How does a small protein grip a row of helices whose exposed side chains are largely aromatic rings and methionines? Such a surface offers oily area to bury, but it is interspersed with polar groups that need partners once water is pushed aside. Our site lies on Toll-like receptor 4 from the mussel Mytilus coruscus, possibly a single domain of it.

The target sequence is MTKSKYVRDNLAQKDDRNYTYSAFISYSNDEQDFIIKEFIPILEERDNVQLCIHKRDFLPGNEISYNITSSIHESRNVICIITKSFLESYYCMFEFNMARMESIYARNGNRMLFLVFYEQLRPQDLPLVMLELVEKGSYIEYPNDEQGNIVFWDKLKEAMT

The starting design, a 63-residue minibinder, is MEMYFFVLENKKELKEFLKLLKKIAKELGFKGKIEVLIGENEQGKFFVNVLMPEEIAEEIEKQ

Every structure here and every effect on binding comes from computation, with no experiment behind it. The binder faces the target with three strands and a loop. Each step makes one or more swaps in the binder and is compared with the running best, at first the starting design.

Begin with binder Phe5 on strand 1, which rests against target Asn97 and Met101. Its neighbour Val7 touches target Tyr105, and binder Phe47, on strand 3, covers target Met98, Met101 and Tyr105. Is Phe5Tyr + Val7Asn + Phe47Ile predicted to impair binding? Yes, and the variant has no reliable placement on the target. Added polarity and a lost ring could both weaken this oily patch, but we cannot separate their effects.

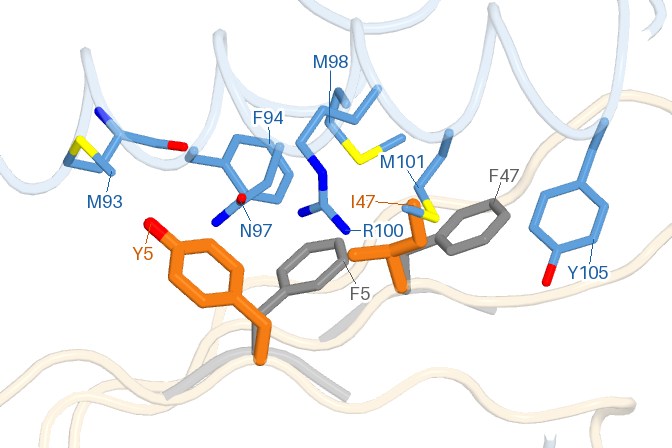
Phe47Ile and Phe5Tyr overlaid on the earlier pose near target Met98, Met101 and Tyr105, with old side chains gray, new ones orange and target residues blue. In every panel, a dashed line is a polar contact in that particular model; some don't hold up in repeat predictions, and the text doesn't count them.

On strand 2, binder Glu35 and Leu37 both lie against target Tyr90 and hydrogen-bond to it through their backbones. Leu37 also meets target Tyr91 and Phe94, while binder Asn41 grazes target Tyr105. How does Glu35Lys + Leu37Gln + Asn41Val stack up against the running best on predicted binding? Behind it, with the docking uncertain. An amide among aromatic rings is one suspect, though the charge reversal or the valine may contribute.

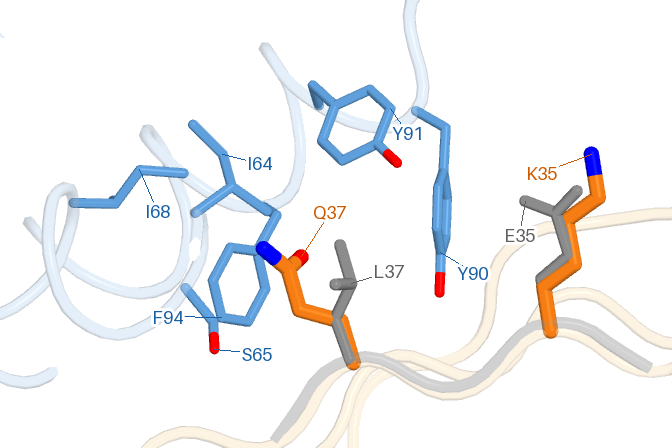
Leu37Gln and Glu35Lys overlaid on the earlier pose near target Tyr90, Tyr91 and Phe94.

Binder Glu40, further along strand 2, only brushes target Thr69. Hypothetically, would Glu40Asn make the modelled binding worse or better? Better, so this becomes the running best. The asparagine lightly touches target Thr69 and Met98, too little to explain the gain. Shedding a negative charge may help, but that is conjecture.

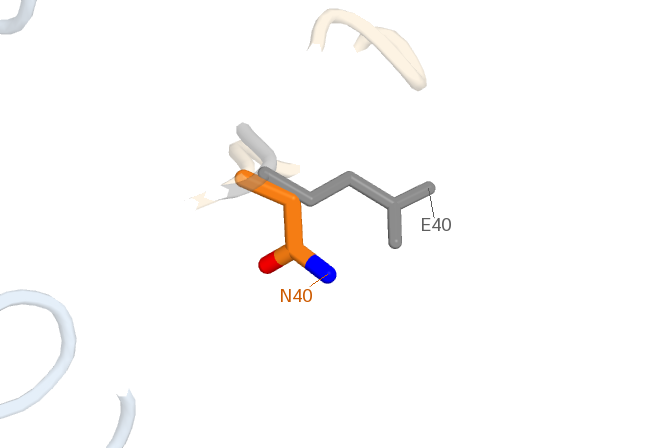
Glu40Asn, with no target residue close enough to be drawn.

Binder Met3, on strand 1, now nestles against target Glu88, Tyr90 and Met93. Does Met3Ala impair predicted binding? It does, and no dependable pose emerges. A lone methyl group probably cannot reach across the space that methionine fills.

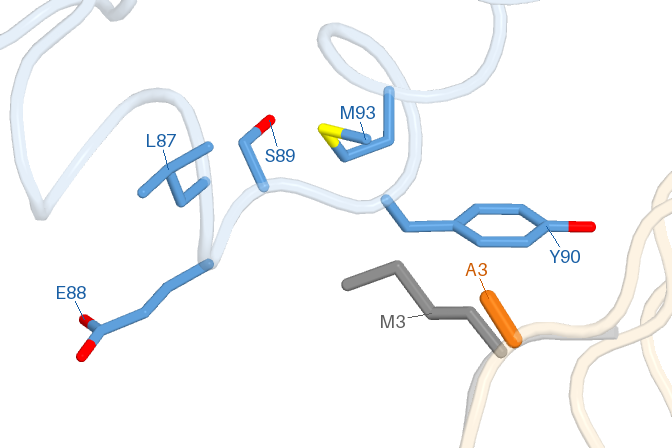
Met3Ala beside target Glu88, Tyr90 and Met93.

Consider binder Phe5, against target Asn97 and Met101, and Leu37, among target Tyr90, Tyr91 and Phe94. Add binder Gly39, a strand 2 residue that skims target Thr69, Phe94 and Met98. How does Phe5Asn + Leu37Glu + Gly39Val compare in the prediction? Far behind the running best, without a convincing pose. A lost ring, a charge among aromatics and bulk where glycine leaves room are all plausible costs, none isolated here.

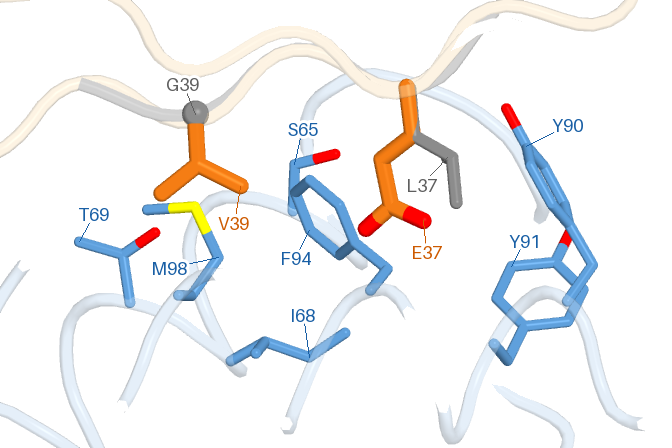
Leu37Glu and Gly39Val overlaid on the earlier pose near target Thr69, Tyr90, Tyr91 and Phe94.

In the binder's loop, Gln43 leans on target Tyr105 and hydrogen-bonds to its backbone. Would Gln43Pro be expected to make binding worse or better? Worse. The proline keeps no lasting contact with the target, perhaps because its ring restricts the backbone and holds the loop away from the tyrosine.

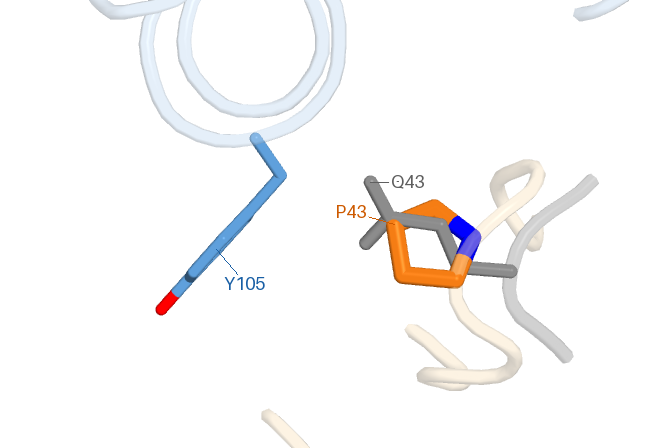
Gln43Pro beside target Tyr105.

Return to binder Phe47, spread across target Met98, Met101 and Tyr105. Is Phe47Met on its own predicted to impair binding? Yes, severely, and the complex becomes uncertain. Methionine is also hydrophobic, so oiliness alone seems insufficient. A flat, rigid ring probably offers these side chains a face that a flexible chain cannot.

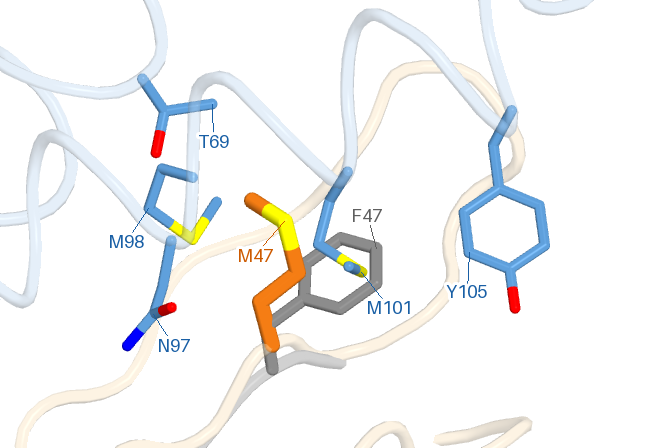
Phe47Met overlaid on the earlier pose near target Met98, Met101 and Tyr105.

Binder Leu37 sits among the rings of target Tyr90, Tyr91 and Phe94. Where does Leu37Phe stand against the running best on computed binding? Far behind, with no trustworthy placement. Aromatic neighbours do not guarantee room for another ring. Phenylalanine may crowd them and disturb the backbone hydrogen bond to target Tyr90.

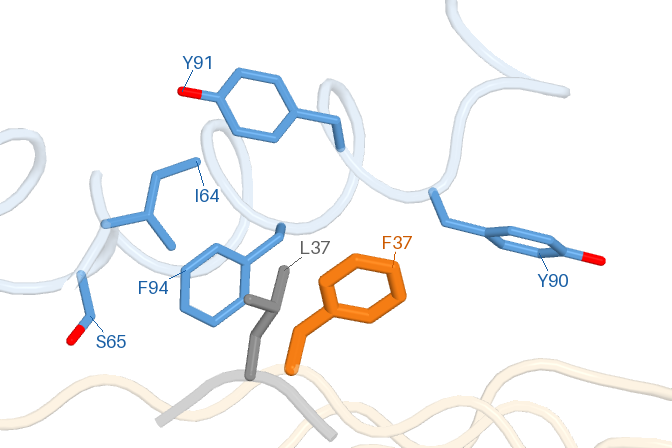
Leu37Phe beside target Tyr90, Tyr91 and Phe94.

On strand 3, binder Asn49 touches target Tyr90 and Phe94, hydrogen-bonds to target Asn97, and bonds to Tyr90 through its own backbone. Would Asn49Gln, just one methylene longer, make predicted binding worse or better? Far better, and it joins Glu40Asn in the running best. Glutamine keeps those contacts and adds hydrogen bonds to the backbone of target Tyr90 and Phe94, although binder Gln43 no longer leans on target Tyr105. The extra reach seems to bring the amide to partners that asparagine misses.

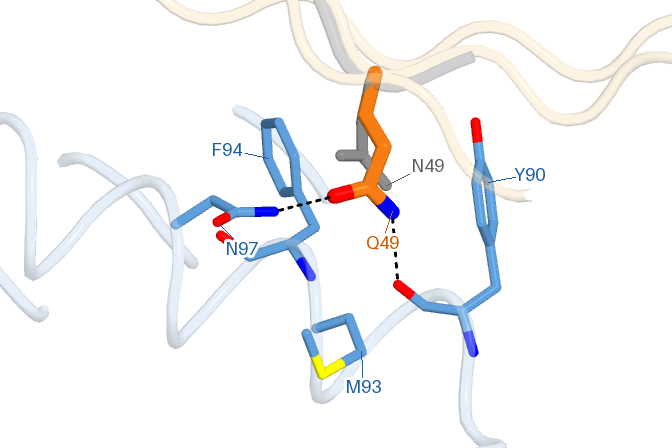
Asn49Gln beside target Tyr90, Phe94 and Asn97.

Binder Val36, on strand 2, grazes target Tyr90, Leu37 occupies the target's aromatic cluster, and Gln49 holds its new hydrogen bonds. Is Val36Ile + Leu37Asn + Gln49Glu expected to impair binding? Yes, greatly, and the pose is in doubt. Glutamate has glutamine's length but cannot ordinarily donate a hydrogen bond, and asparagine is a poor substitute for an oily leucine. Either could matter, and the isoleucine's share is unknown.

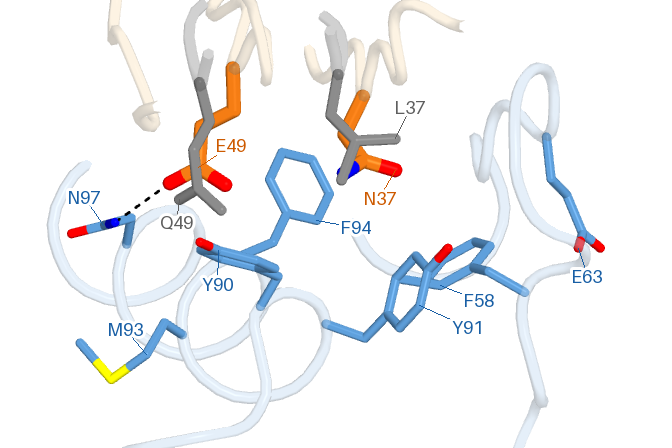
Leu37Asn and Gln49Glu near target Tyr90, Tyr91, Phe94 and Asn97.

Now take binder Leu37, beside target Tyr91 and Phe94, Phe47, over target Met98 and Met101, and Gln49, bonded to target Tyr90, Phe94 and Asn97. How does Leu37Ala + Phe47Leu + Gln49Phe stack up in the model? Far behind the running best, lacking any secure pose. Two hydrophobic side chains shrink and a hydrogen-bonding amide disappears, and the new ring apparently cannot compensate. No single swap can be blamed.

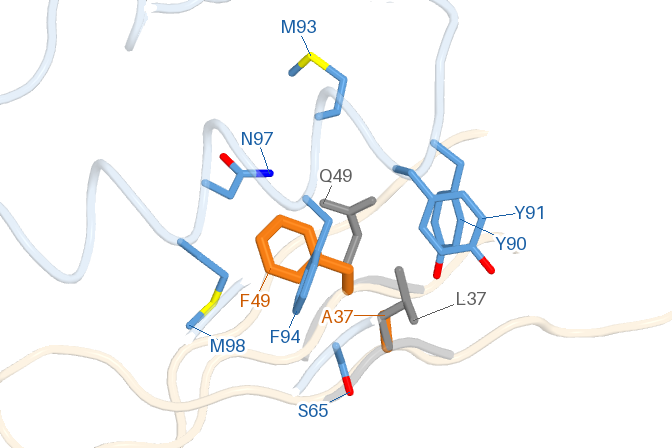
Gln49Phe and Leu37Ala overlaid on the earlier pose near target Tyr90, Tyr91, Phe94 and Asn97.

Binder Val7 at this point makes only glancing contact with target Met101 and Tyr105. Would Val7Ile make computed binding worse or better? Neither, so the running best keeps valine. Isoleucine settles against target Met101, and binder Gln43 again rests on target Tyr105. This edge seems to have room for an extra carbon, yet added contacts need not bring a gain.

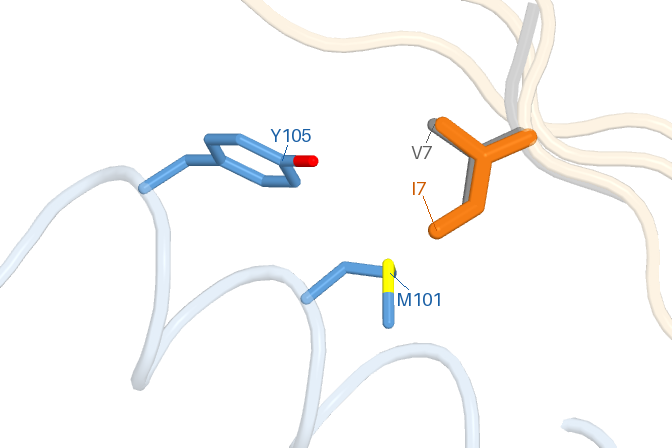
Val7Ile beside target Met101 and Tyr105.

Binder Met3 still lies against target Glu88, Tyr90 and Met93. Does Met3Tyr impair modelled binding? Yes, by a wide margin. Tyrosine keeps contact with target Tyr90 and Met93 and even hydrogen-bonds to the backbone of target Leu87, but binder Ile38 loses its backbone bond to target Ser65. The bulky ring may shift the binder, so that a local bond comes at the expense of the wider fit.

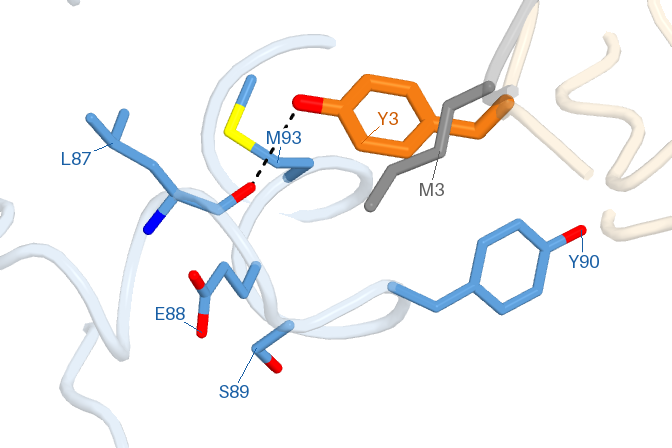
Met3Tyr beside target Leu87, Tyr90 and Met93.

Alongside that methionine, binder Phe5 covers target Asn97, Met98 and Met101, and Gln49 bonds to target Asn97 and the helix backbone. How does Met3Ile + Phe5Tyr + Gln49Glu fare on predicted binding? It falls far behind the running best and has no reliable pose. Glutamate again replaces the amide and might be unable to maintain its bonds, while the tyrosine hydroxyl may be awkward to bury. Neither is tested alone.

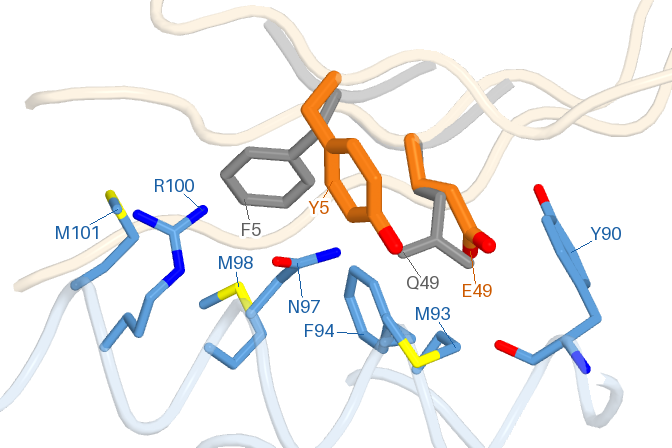
Gln49Glu and Phe5Tyr overlaid on the earlier pose near target Phe94, Asn97 and Met101.

Binder Ile38, on strand 2, bonds through its backbone to target Ser65. Meanwhile binder Met3 meets target Glu88, Tyr90 and Met93, and Val7 brushes target Met101 and Tyr105. Would Met3Arg + Val7Thr + Ile38Tyr be expected to leave binding worse or better? Far worse, with the placement unresolved. Arginine might pair with target Glu88, but it also brings charge to a largely oily spot. Its effect cannot be disentangled from the other swaps.

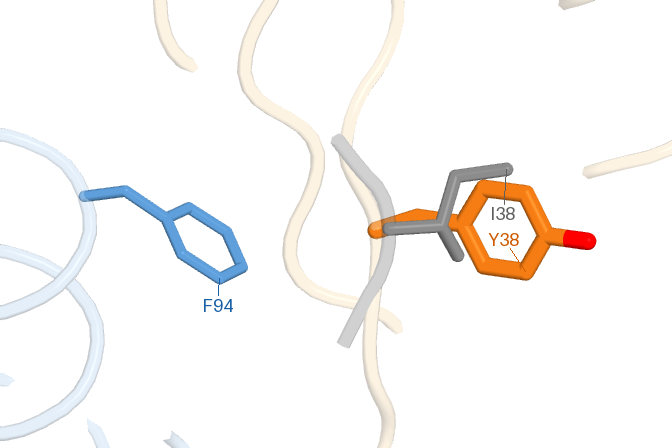
Ile38Tyr overlaid on the earlier pose near target Phe94.

Binder Leu51, on strand 3, touches target Tyr90, as does Met3, while the loop's Gln43 bonds to the backbone of target Tyr105. Is Met3Ile + Gln43Ser + Leu51Glu predicted to impair binding? No, it improves binding, and all three swaps enter the running best. Isoleucine rests on target Tyr90 and Met93, serine on Tyr105 and glutamate on Tyr90. Elsewhere, binder Val7 closes against target Tyr105, binder Asn41 bonds to the backbone of target Met101, and binder Glu42 gains a salt bridge to target Arg17. The loop may be seating better, but the credit belongs to the set.

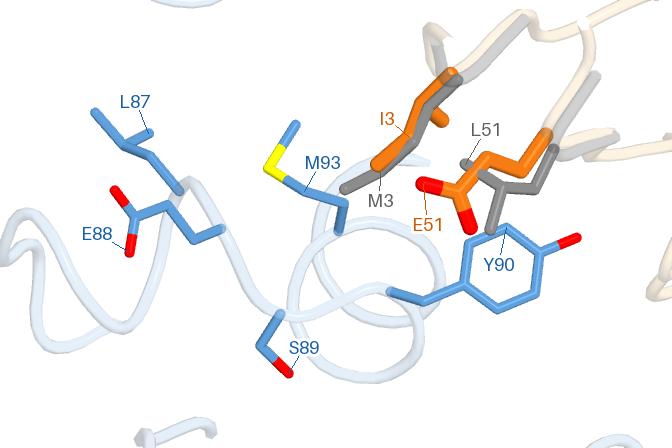
Met3Ile and Leu51Glu near target Tyr90 and Met93.

In this running best, binder Phe47 still spans target Met98, Met101 and Tyr105. How does Phe47Val measure up on computed binding? Far behind, with no credible pose. Valine suits a strand but is probably too short to cover this patch, which supports the idea that the ring's breadth matters.

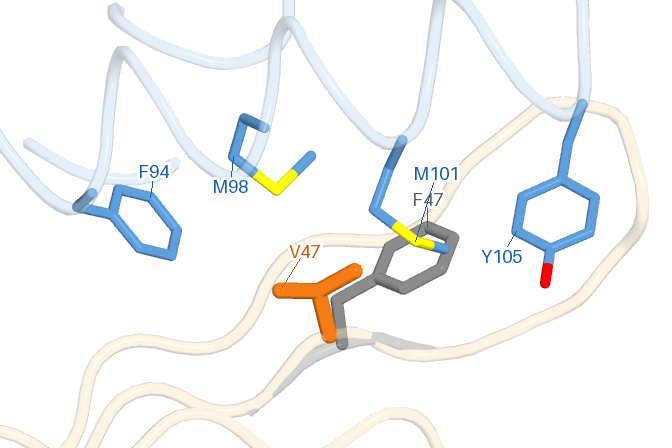
Phe47Val near target Met98, Met101 and Tyr105.

The best design overall therefore carries Met3Ile + Glu40Asn + Gln43Ser + Asn49Gln + Leu51Glu. It is predicted to bind far better than the start, and its modelled interface is confident.

Its sequence is MEIYFFVLENKKELKEFLKLLKKIAKELGFKGKIEVLIGNNESGKFFVQVEMPEEIAEEIEKQ

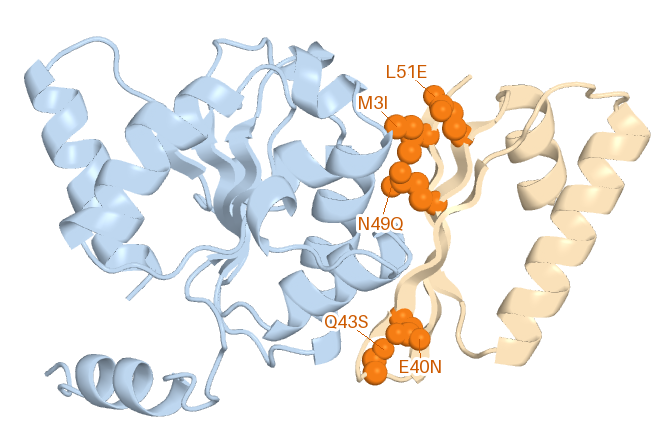
The whole final complex, with the target pale blue, the binder pale orange and side chains that differ from the start as orange spheres.

So what does this target want? The predictions favor a hydrophobic core with closely matched shapes. That means phenylalanine at binder position 47 over target Met98, Met101 and Tyr105, and leucine at 37 among target Tyr90, Tyr91 and Phe94. Position 3 suits a medium-sized hydrophobe, methionine or isoleucine, against target Tyr90 and Met93. Phenylalanine at 5 also belongs to this core, although it is never varied alone, and position 7 accepts valine or isoleucine.

Among polar groups, the predictions most clearly favor glutamine at binder position 49, long enough to reach the target's helix backbone as well as its Asn97. At the rim, they prefer asparagine to glutamate at 40, and accept serine at 43 and glutamate at 51 as part of a set. Binder Glu42 pairs with target Arg17 and His73, and the backbone of binder Glu35 bonds to target Tyr90.

They disfavor giving up the ring at binder position 47, adding one at 37, putting alanine or tyrosine at 3, and stiffening the loop with proline at 43. Polar residues at 37 and glutamate at 49 also call for caution, though that evidence comes only from combined swaps.